Side-chain substitutions in a minibinder designed against a BioF2-like acetyltransferase

The target was a BioF2-like acetyltransferase domain-containing protein from Rhodospirillales.

Target sequence: MSLRLEWDGLDRTQWEALFAAAGRTPLVQSWAYGEIKAAEGWMVRRGAVLAAGRVVALVQALERRPGGLLRLVRINRGPVMLEPGAERQREVLALLARLGCWWRGSVLLMAPELGAGDAPALLAGLSLRRRPAPEWQSAWLDLSLDADTLRRSLKGKWRNMLVGAEKAGLTVTARSDGPALDWILERYAELMKEKSFTGMPVDSVRRLAAAANAGDMVVLRAMAGDESVGGVLLVRHGVSATYLVGWNGEDGRRLKANNLLLWSALGELAARGCRWFDLGGIDDQLTPGIASFKRGMGGEHYRLAGEFWRI

Starting binder sequence: RRRRDDDDDDDDDDEEFFLSMVVLVAQFVGDTIEDDDFNGNGRLKDEEKKKRYREDVEDIVQIIKEKFKKRRR

Predicted structure:
Amino acid sequence: MSLRLEWDGLDRTQWEALFAAAGRTPLVQSWAYGEIKAAEGWMVRRGAVLAAGRVVALVQALERRPGGLLRLVRINRGPVMLEPGAERQREVLALLARLGCWWRGSVLLMAPELGAGDAPALLAGLSLRRRPAPEWQSAWLDLSLDADTLRRSLKGKWRNMLVGAEKAGLTVTARSDGPALDWILERYAELMKEKSFTGMPVDSVRRLAAAANAGDMVVLRAMAGDESVGGVLLVRHGVSATYLVGWNGEDGRRLKANNLLLWSALGELAARGCRWFDLGGIDDQLTPGIASFKRGMGGEHYRLAGEFWRI
Amino acid sequence: RRRRDDDDDDDDDDEEFFLSMVVLVAQFVGDTIEDDDFNGNGRLKDEEKKKRYREDVEDIVQIIKEKFKKRRR
Repeated sequence: MSLRLEWDGLDRTQWEALFAAAGRTPLVQSWAYGEIKAAEGWMVRRGAVLAAGRVVALVQALERRPGGLLRLVRINRGPVMLEPGAERQREVLALLARLGCWWRGSVLLMAPELGAGDAPALLAGLSLRRRPAPEWQSAWLDLSLDADTLRRSLKGKWRNMLVGAEKAGLTVTARSDGPALDWILERYAELMKEKSFTGMPVDSVRRLAAAANAGDMVVLRAMAGDESVGGVLLVRHGVSATYLVGWNGEDGRRLKANNLLLWSALGELAARGCRWFDLGGIDDQLTPGIASFKRGMGGEHYRLAGEFWRI
Repeated sequence: RRRRDDDDDDDDDDEEFFLSMVVLVAQFVGDTIEDDDFNGNGRLKDEEKKKRYREDVEDIVQIIKEKFKKRRR
């Protein structure tokens, strides 16, 4: 069955309905994410892959055309597949790989939404050359599981810390308003300065909030009396959500506020209609403490194939 | 002698095109580093970013060199 790639034929409502129907979806393929990249000067193209008039995949691509000489195309964690099956996925990947074409002056950088174990079979013969970067890893939690099942899936040490945090007299609030967002982003900016790392620009997160649907930015805040001791920022995208930002003060670390916050996040996201929760990245090399903490939550760990050039 | 001059002109055009592509692709690589941070843990350190940038540029330069060899055939 031949496939056809149709650019920019879906409006936002149509895109988001299909995006949600795909289930597990990455934040960077969401419409709202594309809007922040457009504000940063990227040309955003939103494609539907059709089989006999039926949309079988979505892809959001970022393009630059410097000086009109080249077409530079980035696909980050696409395509979003709407139909299961390796054969369909291979056909879609083959179609997208053609966006890199030397004699047309087109260069493709694609990080396919494809597990590392499937990549040898599905990328074979597509003339893709791997970018020298670590493979993305994270974990998905299934929010359709009941609370007792999710709790038993936590690793024992992680669950013990959660029990301790629950006894510490902390209160947790969940808000989606501007002041809540301001609060967590100010803490995140201070954390980046204090720990000397460069993460997501605060302005980019604010642009994401402005482009997102109402209620998609969810801030949980842990209080010990009147003192804020920890917080997390969650982002809803389709029926998935991502743990985007975490902050933990000195008292929050002692009281295990992060365990309580992320446990509370599972309940809050489920109540808001999310099915899937991505822990937002696991990097055992660069951030081993964060990685160990996230692995303690269980879930389905995944490793993607990496990023690939095609010219 | 005439053949030599023609070969020199062709080599200069190819070299200029090659350098233009390297510059434009290096700018593209730099632009993607911020995107990678947003998609990641948000904790990528500056030294690792510089290493990734260098490795990406070196890799793509090699790919472009290979394409120029084939094109001249």

All structures were computer models, and the effects on binding were predicted from their interfaces rather than measured.

The first mutant, R52→M, was expected to bind about as well as the starting design. In the binder's second helix, R52 had sat near the like charge of target R131, whereas the neutral methionine rested against target A133. Removing that possible repulsion brought no evident benefit, and the starting design remained the parent.

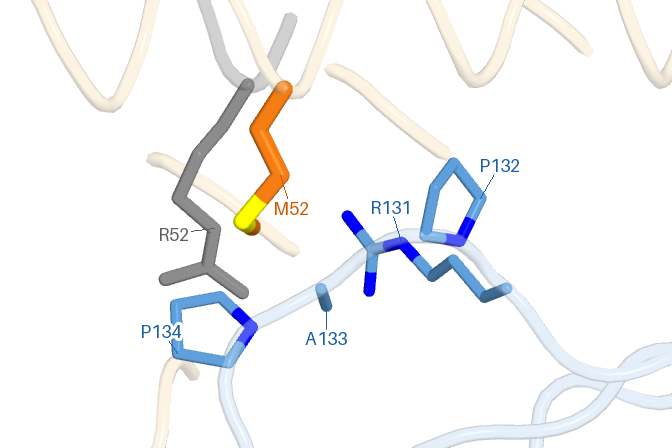
R52→M beside target R131, P132, A133 and P134, with the old side chain in gray, the new one in orange and target residues in blue. Dashes in these pictures mark polar contacts in a single prediction; the text counts only contacts that most of the models share.

K49→T, also in the second helix, was expected to be a weaker binder and was discarded. The lysine had only grazed target T198, yet with threonine the model could not place the binder reliably. So slight a contact did not explain the result.

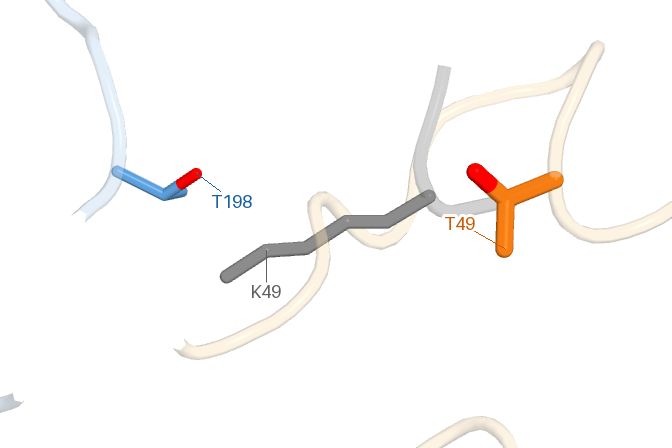
K49→T near target T198.

In the first helix, F38→W left predicted binding essentially unchanged. Phenylalanine had lain against target Y33 and M200; tryptophan kept M200 but exchanged Y33 for G199 and P201. This patch seemed to accommodate either aromatic ring without rewarding the larger one, and the parent kept its phenylalanine.

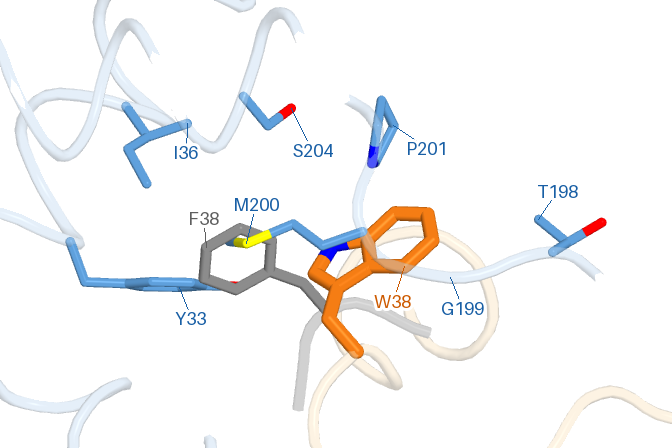
F38→W with target Y33, I36, S204 and the loop from T198 to P201.

Next door, N39→L was expected to give a stronger binder. The asparagine had made only glancing contact with target V28, N76, R77 and W136, while leucine packed against target V28 and Y33. A nonpolar side chain probably suited these aliphatic and aromatic surfaces better than an amide with no evident hydrogen-bonding partner. Binder R52 also no longer lay close to target R131. This mutant became the parent.

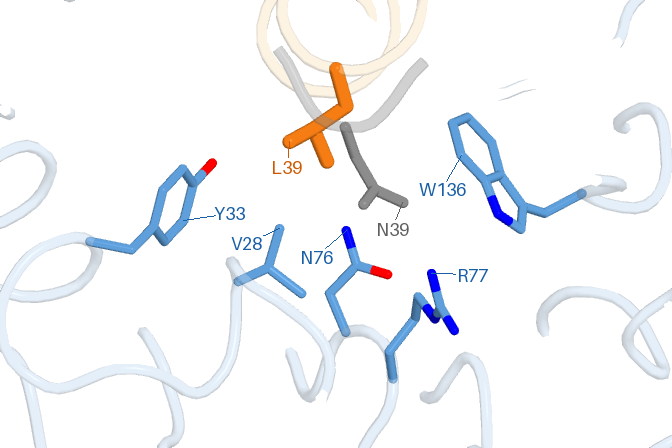
N39→L among target V28, Y33, N76, R77 and W136.

A weaker binder was expected from D31→F. This first-helix aspartate had both leaned on target W42 and formed a salt bridge with target R64. Phenylalanine touched the same residues but could not pair with the arginine's charge, which plausibly cost more than the ring contributed. Farther away, binder R43 moved from target F197 and T287 to T198, and binder K67 lost its packing against target I311. The aspartate was retained.

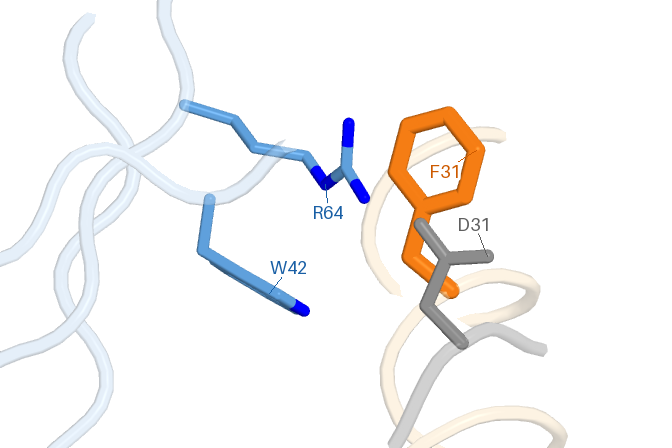
D31→F beside target W42 and R64.

G40→N, at the end of the first helix, was expected to make the design a stronger binder. Glycine had scarcely reached target W136, and asparagine added only light contact with target D283 and L286. The clearer change was in the following loop, where binder N41 now packed against target M200 and formed a backbone-to-backbone hydrogen bond with it. Replacing a flexible glycine may therefore have helped by settling the neighbouring backbone. The substitution was carried forward alongside L39.

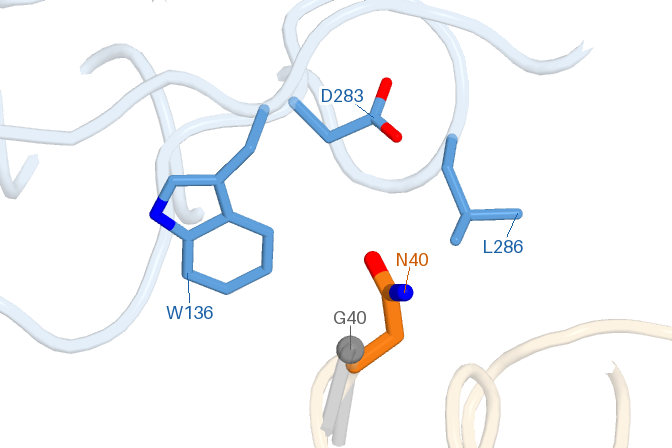
G40→N near target W136, D283 and L286.

The double mutant E55→W + D59→K was expected to be a much weaker binder than this parent. Both acidic residues of the second helix had rested on target P132, and without them no dependable binding arrangement emerged. That proline follows target R129, R130 and R131, so making the facing surface more positive may have been unfavorable, as may the bulk of tryptophan. The two effects could not be separated, and neither substitution was kept.

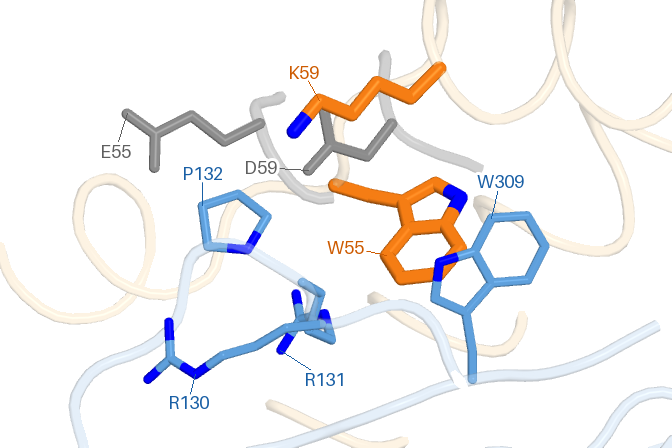
E55→W + D59→K with target R130, R131, P132 and W309.

For V29→Q + D35→T, both in the first helix, the expectation was a far weaker binder. V29 had contacted target W309, while D35 had formed salt bridges with target K37 and R74, despite the nearby negative charge of target E40. The mutant's position on the target was uncertain. Putting a polar group against the tryptophan or removing the carboxylate could each have been responsible, and the parent stood.

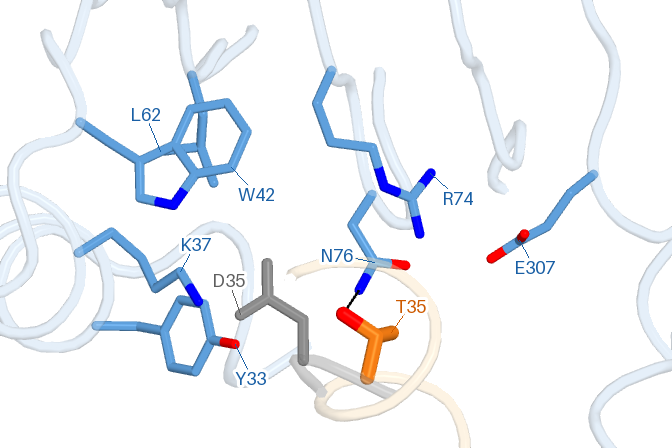
D35→T with target Y33, K37, W42, R74 and their neighbours.

F28→Y + E55→N was expected to bind much more weakly and was set aside. From the first helix, binder F28 had nestled among target W42, L72, R74, L109 and W309. In the mutant the binder shifted, tyrosine lay against target P66 and G67 instead, and N55 kept no consistent contact in place of the glutamate's contact with target P132. Binder V25 also left target W309, and binder T32 lost its packing on target R74 and its hydrogen bond to target R131. The largely nonpolar pocket may have had no room for a hydroxyl, although N55 could have contributed.

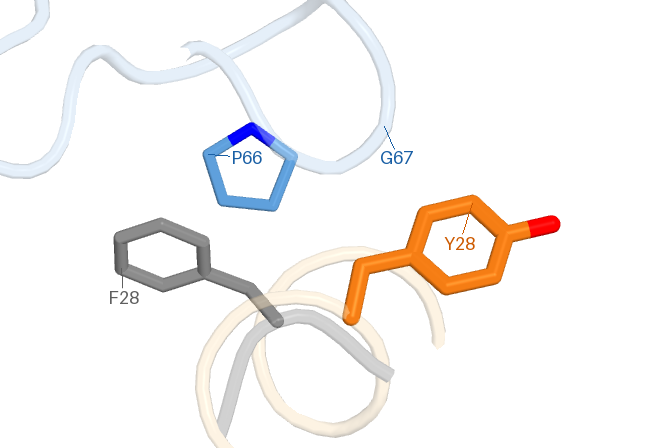
F28→Y near target P66 and G67, with the old binder superimposed on the new pose.

F28→W on its own was expected to be a much weaker binder. Tryptophan, too, left the pocket for target P66 and G67, and the binder shifted with the same losses at its V25 and T32. Since a single substitution reproduced the pattern, position 28 was the likely cause in the tyrosine mutant as well. The pocket apparently fitted phenylalanine but not a larger ring bearing a polar group, and F28 stayed.

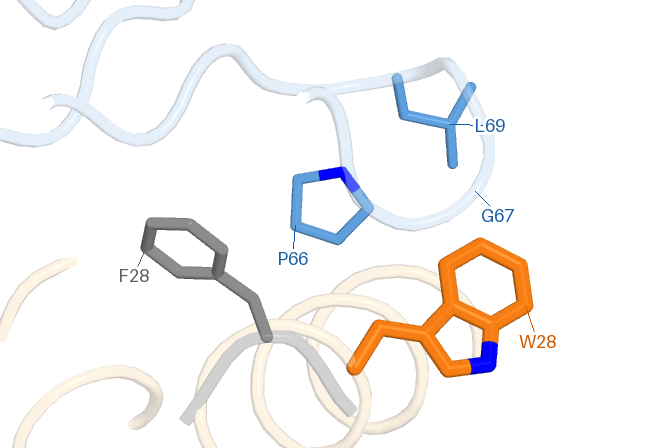
F28→W near target P66, G67 and L69, with the old binder superimposed on the new pose.

Late in the second helix, I64→V + K67→I gave what was expected to be a far weaker binder. I64 had only brushed target I311, and the shorter valine made no lasting contact. Isoleucine at 67 preserved the lysine's packing against target W102 and I311 but could not donate its hydrogen bond to the I311 backbone. Binder D56 and I60 also lost contact with target P132 and I311, respectively. The missing hydrogen bond was a plausible cause, though not an isolated one, and the pair was dropped.

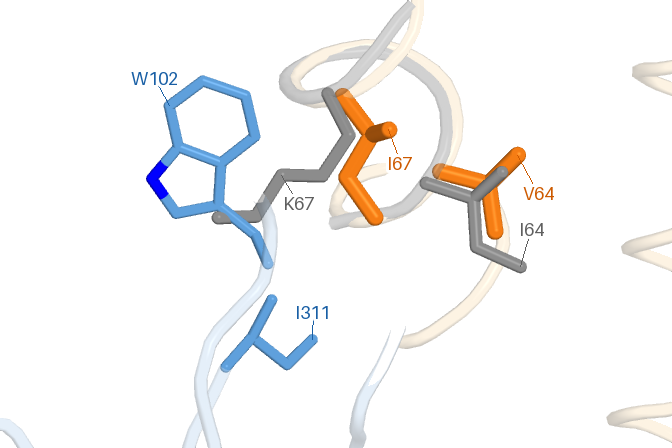
I64→V + K67→I beside target W102 and I311, with the old binder superimposed on the new pose.

With T32→V + D35→E in the first helix, the design was expected to be a stronger binder. Valine kept the threonine's packing against target R74 and L109 while giving up hydrogen bonds to target R74 and R131. Glutamate preserved the salt bridge with R74, packed against target K37 instead of pairing with its charge, and hydrogen-bonded to target Y33; it was also no longer close to target E40. Nearby, binder F28, F38 and L39 gained packing against target R64, I36 and Y33, respectively. A more nonpolar side chain at 32 and a longer acid at 35 may together have seated the helix better, but neither could be credited alone. Both passed into the new parent.

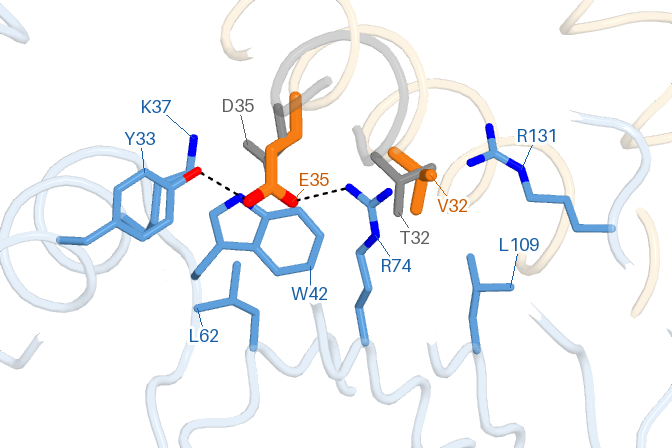
T32→V + D35→E with target Y33, K37, R74, L109 and R131.

D36→E + K67→V was expected to weaken binding. In the first helix, D36 had formed salt bridges with target R74 and R131; glutamate kept only the latter and remained near the like charge of target E307. Valine at 67, like isoleucine before it, packed against target W102 and I311 without the hydrogen bond. Binder E35 and L39 also lost their packing on target K37 and Y33. Either lost polar interaction might have accounted for the decline, and the parent was unchanged.

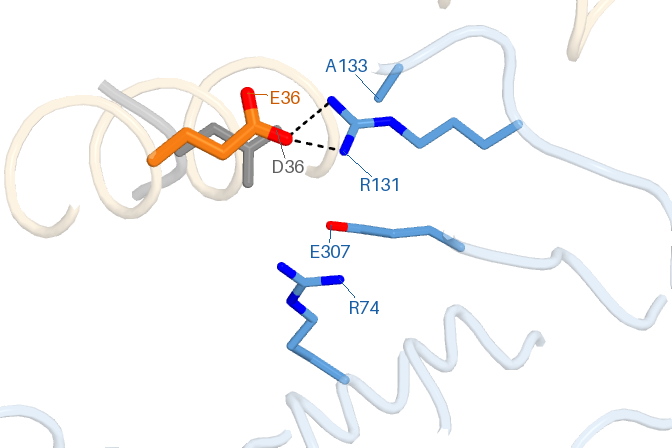
D36→E with target R74, R131, A133 and E307.

N40→R was expected to be a weaker binder than the parent. The asparagine, which by then packed against target L286, gave way to an arginine that lay on target W136 and formed a salt bridge with target D283. However, binder F28, E35 and F38 lost their packing against target R64, K37 and I36. Accommodating the long side chain may have disturbed the first helix in a way that the compact asparagine did not, so N40 was kept.

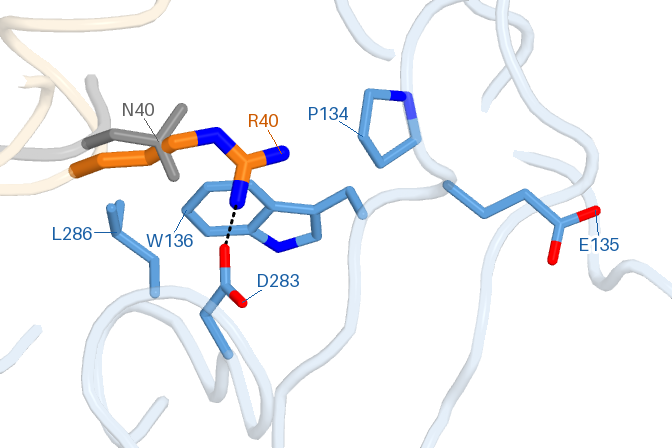
N40→R with target W136, D283, L286 and neighbouring residues.

The best design overall carried T32→V + D35→E + N39→L + G40→N. It was expected to be a much stronger binder than the starting design, and its interface was modelled with confidence.

Final binder sequence: RRRRDDDDDDDDDDEEFFLSMVVLVAQFVGDVIEEDDFLNNGRLKDEEKKKRYREDVEDIVQIIKEKFKKRRR

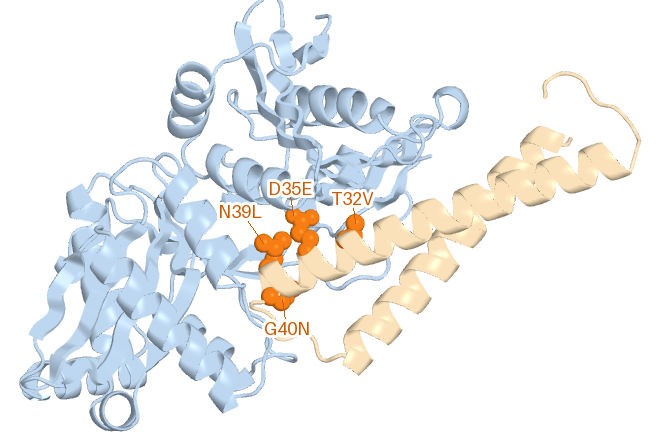
The final complex, with the target in pale blue, the binder in pale orange and the side chains that differ from the start as orange spheres.

Taken together, the predictions favored a nonpolar face on the binder's first helix, with phenylalanine at 28 in the pocket around target W42, L72, L109 and W309, valines at 29 and 32, an aromatic ring at 38, and leucine at 39 against target V28 and Y33. They favored acids at binder positions 31, 35 and 36, facing target R64, R74 and R131, and a compact asparagine at 40. On the second helix, they supported keeping K49, the acids near target R129 to P132, the isoleucines against target W309 and I311, and a lysine at 67 able to hydrogen-bond to the I311 backbone, although evidence for the acids and K67 came only from paired substitutions, and the isoleucines at 60 and 63 were never varied. The changes to avoid, on these predictions, were enlarging F28, trading interfacial carboxylates or hydrogen-bonding lysine for side chains that could only pack, and adding a long arginine at 40, even where it gained a salt bridge.